# Designing a nanobody against an EF-hand protein

The surface that this nanobody covers is mostly helical, with a short stretch of loop and a mix of hydrophobic and charged side chains. It belongs to an EF-hand domain-containing protein from Didymodactylos carnosus.

Target sequence: MGVSGEVSQSEMLEINRSFREFDQDKNGYITRDEVKECLKKANVRALDAIVDHTLKEMDHSGDGRVSYAEYLKFMTAVYLGEHSDLKRQ

Starting nanobody: EVQLAESGGGLVEPGGSLRLSCAASGRISRILFMGWGRQAPGKQRELVATIFRRGVTFYVDSVKGRFTISRDNAKNTVYLQMNSLKPEDTAVYYCNALTYRLSGGLENSWGQGTQVTVSS

The predicted pose of the binder on its target:
């Protein structure tokens, strides 16, 4: 891993940038509609259940939307591999 | 970027079984979920089974109880076990991964596809 449980400076910049691209209406949260729109842009004909579960994986507080703090916690775990069921190459 | 390689398609009689495999490589730590889509002639591609990084699975109604998605983390491979196959399952099956892009947002990656044909 090489990082003592923390992401690199460049990875942190990527995480901050990606939050801003998810939060397109700039309300400080990632919402269900924003997740759904991102899936549509990725050409995924997703079921409502997939949209809801994607949001739920990010929404630690369970309030139905994802704050920056929750996004940071989730994405840090992704970059460090804690939530991946597949091994990092 | 994530690379996906499918295998396991073929010709099978109704009621038969096939197991599809999809090996993932590249930036796999950024995968939100993997899954399988299918595209029958003249139809749009649609996801039929997904598995999230924590193991939660979702299926479309037409395959529930017949198809099972699973994962082998040591091989970075997901499988689709297809049982009780019907002619309506005939399609090209594509492995799918939804990942975070380096520039932000989500990116959907698809493999090249493997043909599944169910006919008597």
């Amino acid at each position: 891993m090489g990082v003592s449980g923390e992401v690199s400076q460049s990875e942190m910049l990527e995480i901050n940038r990606s939050f801003r691209e998810f939060d397109q209406d700039k309300n400080g949260y990632i919402t269900r509609d924003e997740v759904k729109e991102c899936l549509k842009k990725a050409n995924v004909r997703a079921l409502d259940a997939i949209v809801d579960h994607t949001l739920k994986e990010m929404d630690h507080s369970g309030d139905g939307r994802v704050s920056y703090a929750e996004y940071l916690k989730f994405m840090t775990a992704v970059y460090l591999g804690e939530h991946s069921d597949l091994k990092r190459q | 970027e994530v690379q996906l390689a499918e295998s396991g398609g073929g010709l099978v009689e109704p009621g038969g079984s096939l197991r599809l495999s999809c090996a993932a490589s590249g930036r796999i730590s950024r995968i939100l979920f993997m899954g399988w889509g299918r595209q029958a002639p003249g139809k749009q591609r649609e996801l039929v089974a997904t598995i999230f990084r924590r193991g939660v699975t979702f299926y479309v109604d037409s395959v529930k109880g017949r198809f099972t998605i699973s994962r082998d983390n040591a091989k970075n491979t997901v499988y689709l076990q297809m049982n009780s196959l019907k002619p309506e399952d005939t399609a090209v099956y594509y492995c799918n991964a939804l990942t975070y892009r380096l520039s932000g947002g989500l990116e959907n990656s698809w493999g090249q596809g493997t043909q599944v044909t169910v006919s008597s």

All structures and binding outcomes here are computed predictions, not experimental measurements. Each candidate is made from the current lead and compared with it. Numbering is sequential along each chain rather than by an antibody scheme, and residues are the nanobody's unless assigned to the target.

## 1. What does lysine do at position 52?

F52K replaces an aromatic ring in CDR2 with a flexible, positive side chain. The starting design has no reliably modelled position on the target, so the contacts of F52 are unknown. The candidate ranks lower and is dropped. It cannot be placed reliably either, which leaves the result unexplained.

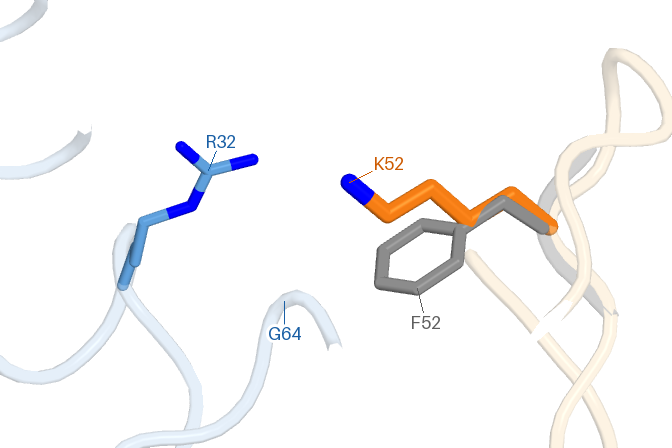
F52K is shown with the old binder laid onto the new pose, the old side chain in gray, the new one in orange and target R32 and G64 in blue. These views use one predicted model apiece and draw its polar contacts as dashes; the text goes by what most predictions agree on, which may be fewer bonds.

## 2. How does arginine fare at the same position?

F52R swaps the same ring, its partners still unknown, for another positive side chain. The calculation disfavors it, and the pose remains uncertain. Both results suggest that position 52 prefers the ring to a positive charge.

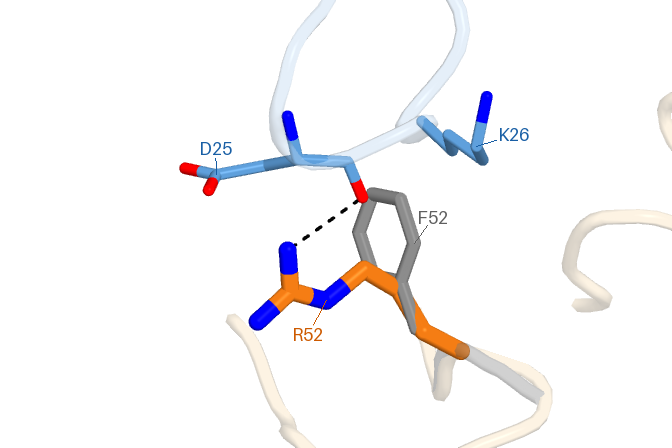
F52R is shown with target D25 and K26, the old binder laid onto the new pose.

## 3. What happens when CDR2 and CDR3 change together?

R53K and G55A in CDR2 join L98P and Y100A in CDR3, all at positions without trustworthy contacts. Computed binding goes down, so the starting design remains the current lead. No dependable pose emerges to show which substitution is responsible.

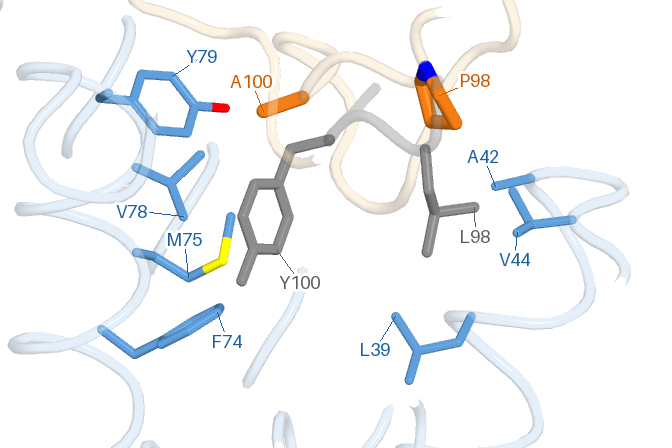
Y100A and L98P are shown with target L39, A42, V44, F74, M75, V78 and Y79.

## 4. Does the hydroxyl of Y100 matter?

Y100F removes only the hydroxyl from this CDR3 ring, whose contacts are unknown. The substitution is expected to enhance affinity, and the candidate becomes the current lead. The nanobody now has a credible pose, with F100 against target F22, F74 and M75. This hydrophobic patch probably suits a plain ring because burying a hydroxyl without a hydrogen-bond partner is costly.

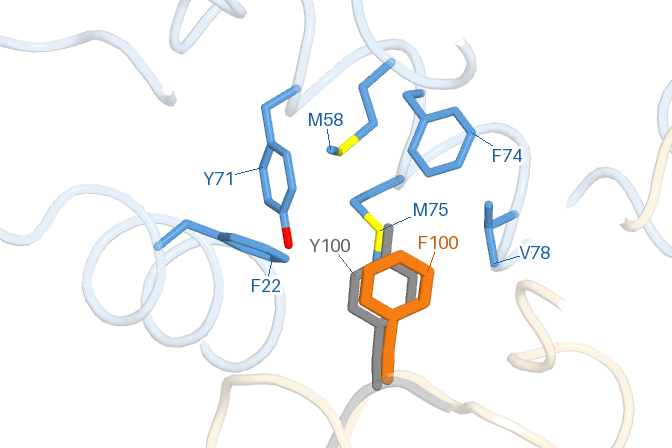
Y100F is shown with target F22, M58, Y71, F74, M75 and V78.

## 5. What comes of R30L, L98V and G104S?

In CDR1, R30 forms a salt bridge with target E14 and rests on target Y79. In CDR3, L98 meets target L39, while G104 grazes target R17, S18 and E21. The candidate ranks higher, and all three substitutions carry forward.

L30 keeps the contact with target Y79, V98 brushes target L39 and V44, and S104 lightly touches target E21 and C38. R71 also reaches target L86. The salt bridge from position 30 appears dispensable, but no single substitution can take the credit.

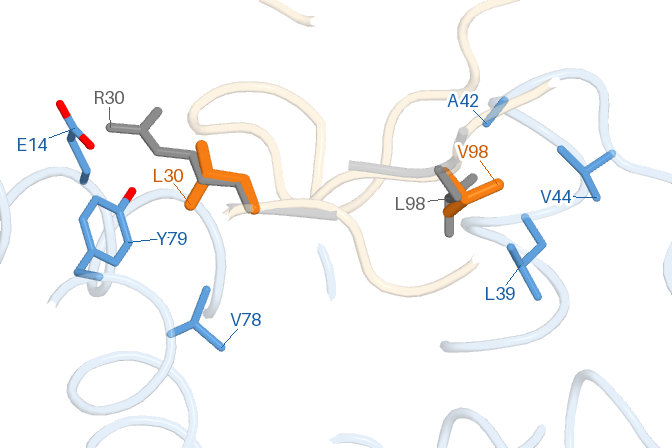
R30L and L98V are shown with target E14, L39, A42, V44, V78 and Y79.

## 6. How do F52R, F100I, S104G and N108S act together?

F52 lies against target I50, H53 and T54. In CDR3, F100 sits on target F74 and M75, S104 skims target E21 and C38, and N108 meets target A42 and V44. Computed binding goes down sharply, and the candidate is discarded.

The pose shifts. R52 keeps target H53 and forms a salt bridge with target E57 and a hydrogen bond to the backbone of target K56, but leaves target I50 and T54. I100 retains its partners, while G104 and S108 make only glancing contact. Elsewhere, F33 loses target L39 and V60 loses target L47. Lost hydrophobic packing may outweigh the new polar bonds, though the four effects cannot be separated.

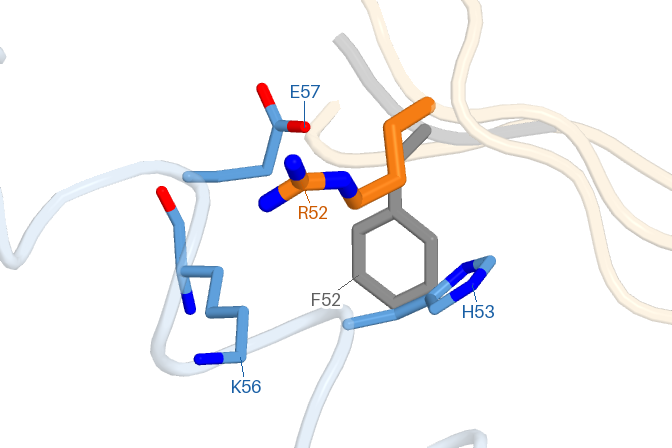
F52R is shown with target H53, K56 and E57, the old binder laid onto the new pose.

## 7. What follows from L32I, Y59M, L102F and N108K?

L32 in CDR1 contacts target T54 and E57, and Y59 in CDR2 grazes target L47. In CDR3, L102 leans on target E14, and N108 on target A42 and V44. The set is predicted to be deleterious and is not kept.

I32 only brushes target T54, M59 has no stable partner, and K108 loses target A42, although F102 adds target R17. Looser packing at several sites is a plausible cause.

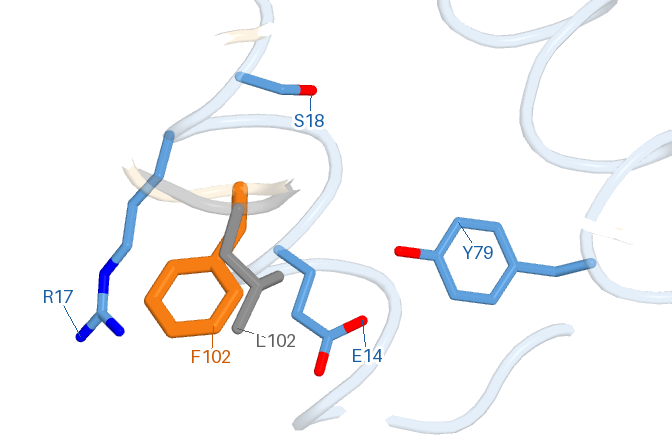
L102F is shown with target E14, R17, S18 and Y79.

## 8. What is the effect of R54D, L102G, G105V and L106F?

R54 in CDR2 only skims target E57 and D85. In CDR3, L102 contacts target E14, G105 grazes target S18, E21 and F22, and L106 rests on target F22 and L39. The calculation favors this candidate, which becomes the current lead.

V105 now fits against target S18, E21, F22 and C38, and F106 covers target F22, C38 and L39. G102 has no steady partner. D54 hydrogen-bonds to target H53 but lies near the like charge of target E57. Fuller packing around target F22 and C38 may explain the gain, though no substitution is tested alone.

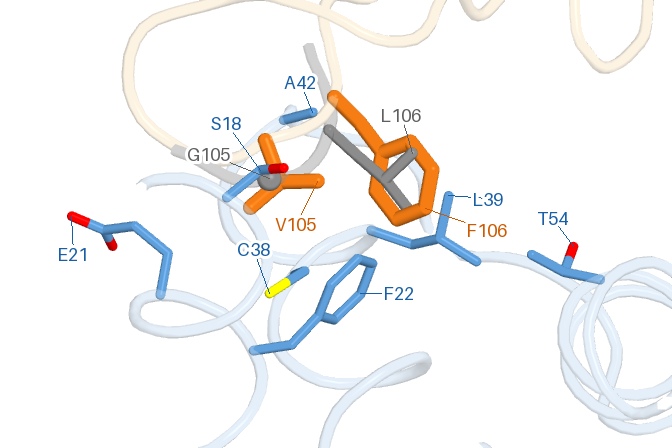
L106F and G105V are shown with target residues including S18, E21, F22, C38 and L39.

## 9. Do R27K, S104T and V105T make a difference?

R27 in CDR1 forms a salt bridge with target E82. S104 brushes target C38 and K41, and V105 contacts target S18, E21, F22 and C38. The combination is predicted to be neutral, so the current lead stays.

K27 loses the salt bridge, T104 grazes target S18 and E21, and T105 keeps most of valine's partners, probably because it has a similar branched shape. New contacts elsewhere, including F100 with target V78, may offset the losses.

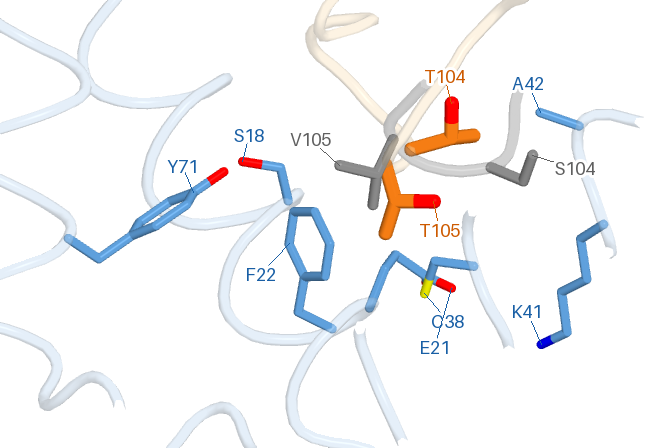
V105T and S104T are shown with target residues including S18, E21, F22, C38 and K41.

## 10. Does the charge at position 54 matter?

D54S removes a carboxylate that hydrogen-bonds to target H53 and sits close to the negative target E57. Computed binding is about unchanged, and D54 is retained. S54 hydrogen-bonds to target E57 instead, so relief from repulsion may balance the lost contact with target H53.

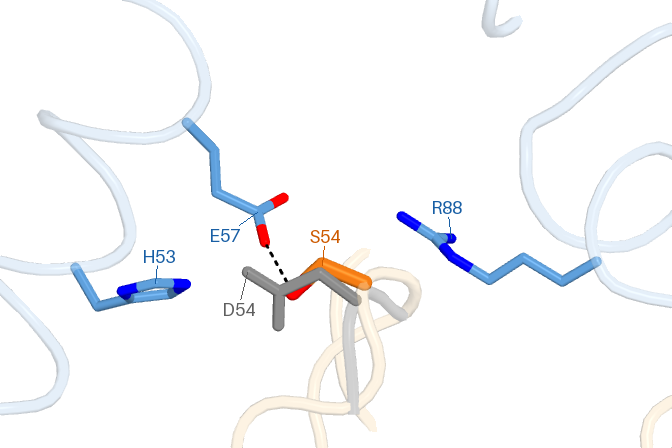
D54S is shown with target H53, E57 and R88.

## 11. Where do L32F, R53P and V105R leave the design?

L32 touches target T54, R53 grazes target E57 and V78, and V105 lies against target S18, E21, F22 and C38. This candidate ranks far lower and is set aside.

F32 adds target E57 and F74, and P53 meets target H83 and S84. R105 trades valine's packing for a salt bridge with target E21, close to the positive target K41. That trade may be costly, but the bulkier F32 or the backbone constraint of P53 could also contribute.

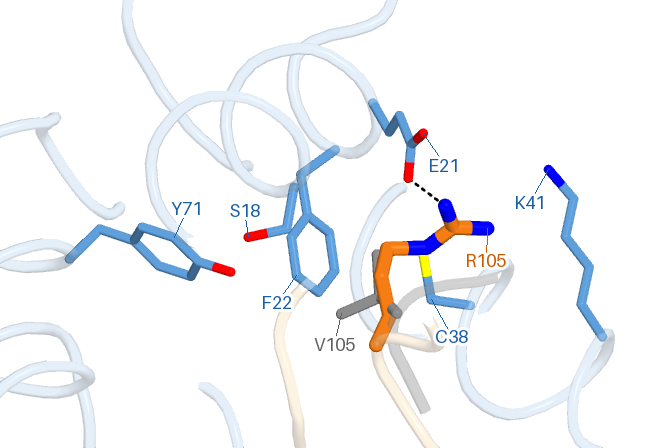
V105R is shown with target S18, E21, F22, C38, K41 and Y71.

## 12. How does CDR3 respond to R101Y, S104F and V105R?

R101 forms a salt bridge with target E14, S104 skims target C38 and K41, and V105 occupies the patch around target F22. The substitutions are expected to reduce affinity greatly, and none is kept.

F104 settles on target R17, S18 and E21, but neither Y101 nor R105 holds a steady contact. Both candidates carrying V105R lose packing at that position, which suggests, without isolating it, that a long charged side chain fits poorly there.

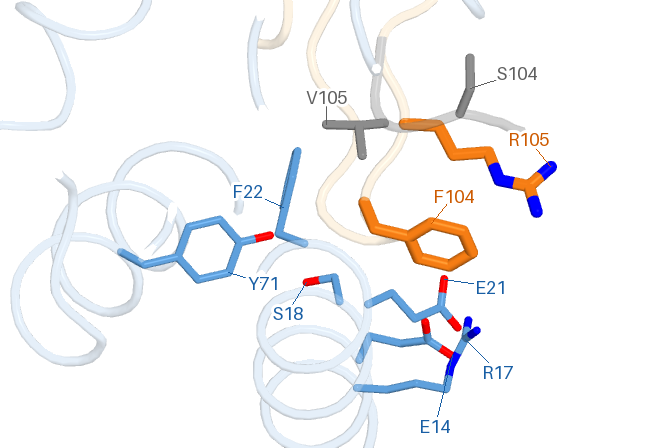
S104F and V105R are shown with target E14, R17, S18, E21, F22 and Y71, the old binder laid onto the new pose.

## 13. What does proline do at position 103?

S103P changes a CDR3 residue that has no lasting contact with the target. It is predicted to be beneficial and joins the current lead.

P103 itself only grazes target R17, but the backbones of G102 and S104 now hydrogen-bond to that arginine, and R101 lies against target E14. Proline restricts backbone rotation, so it may hold the loop in a shape that presents its neighbors to the target.

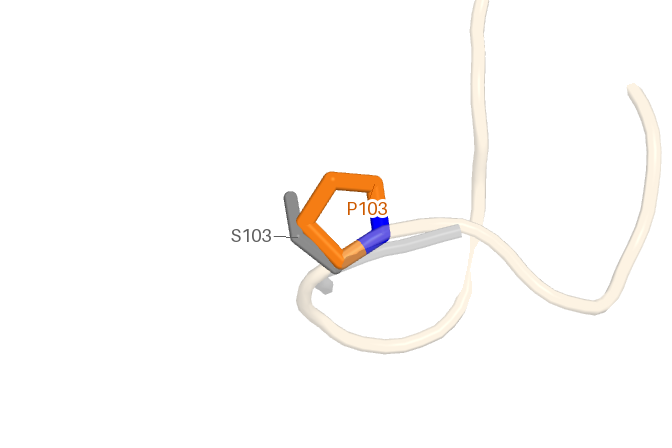
S103P is shown with no target residue close enough to be drawn.

## 14. What does proline do at position 101?

R101P replaces an arginine that rests on target E14 and Y79. Computed binding goes down, and R101 stays.

P101 keeps both partners and adds target M75. However, the S104 backbone loses its hydrogen bond to target R17, and L30 moves from target Y79 to target E82. A constraint at this point may bend the loop away from its preferred shape.

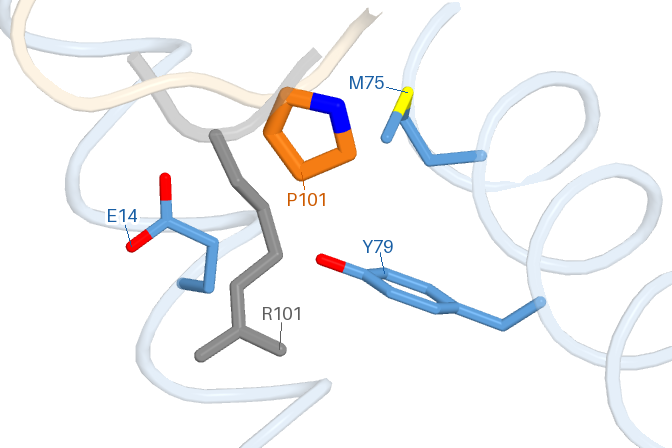
R101P is shown with target E14, M75 and Y79.

## 15. How does glutamate fare at position 58?

F58E replaces a CDR2 ring that spans target A49, I50 and H53. The candidate is disfavored by the calculation and is dropped.

E58 reaches only target A49. Meanwhile F33, F52 and D54 lose packing against target L39, T54 and H53, respectively. The ring probably supports a wider packed cluster, and new polar bonds from R101 and N108 do not appear to compensate.

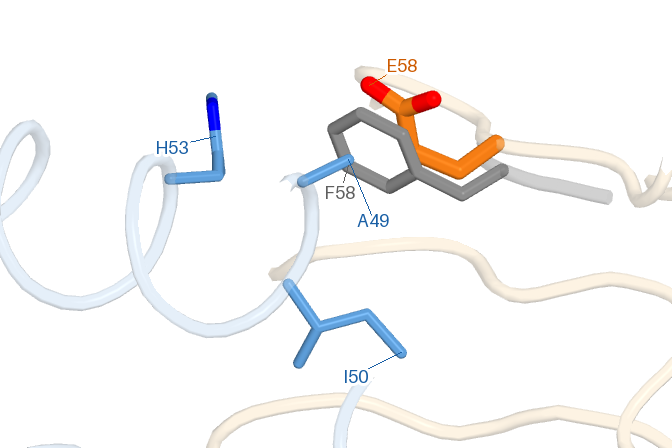
F58E is shown with target A49, I50 and H53.

## 16. What does tyrosine bring to position 32?

L32Y puts a larger, aromatic side chain where leucine touches target T54. It is expected to reduce affinity, so L32 remains.

Y32 contacts target T54, E57 and F74 and hydrogen-bonds to that glutamate. Yet R27 and S29 lose their salt bridge and packing with target E82, and F52 loses target T54. The ring may gain its own contacts by displacing its neighbors.

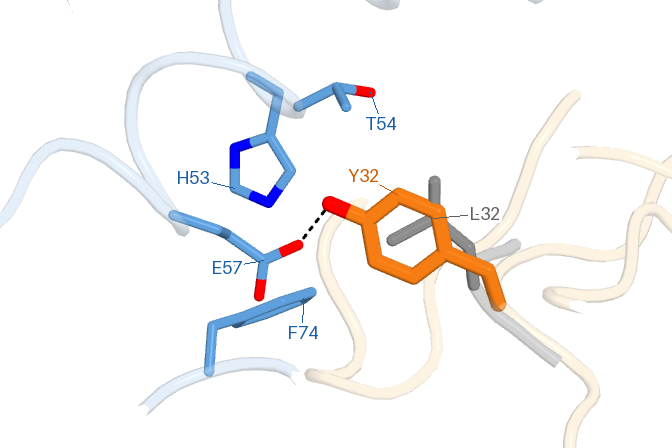
L32Y is shown with target H53, T54, E57 and F74.

## Which design ranks highest?

Candidate 13 is the overall best, with a confidently modelled interface and computed binding far above that of the start. It carries R30L, R54D, L98V, Y100F, L102G, S103P, G104S, G105V and L106F.

Final sequence: EVQLAESGGGLVEPGGSLRLSCAASGRISLILFMGWGRQAPGKQRELVATIFRDGVTFYVDSVKGRFTISRDNAKNTVYLQMNSLKPEDTAVYYCNAVTFRGPSVFENSWGQGTQVTVSS

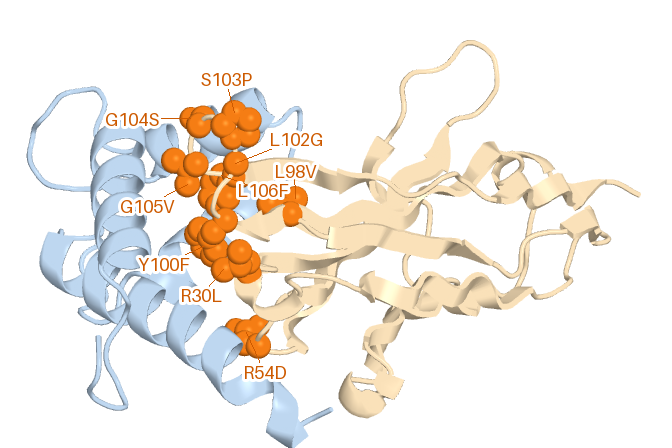
The whole final complex is shown with the target in pale blue, the binder in pale orange and the side chains that differ from the start as orange spheres.

## What does this target want from a binder?

The predictions favor hydrophobic packing from both CDR3 and CDR2. In CDR3, that means phenylalanine at 100 on target F74 and M75, a ring at 106 on target F22, C38 and L39, and a compact branched residue at 105. In CDR2, F52 and F58 cover target I50 and H53. CDR1 adds F33 on target L39 and I50, and leucines at 30 and 32 on target Y79 and T54.

At the polar edge, the calculation favors proline at 103, with the neighboring backbone bonded to target R17, and accepts either aspartate or serine at 54. It disfavors positive charge at 52, glutamate at 58, proline at 101 and tyrosine at 32 or 100. Arginine at 105 also looks unsuitable, although it is tested only in combination. Above all, the predictions argue against gaining a salt bridge or hydrogen bond at the expense of existing hydrophobic packing.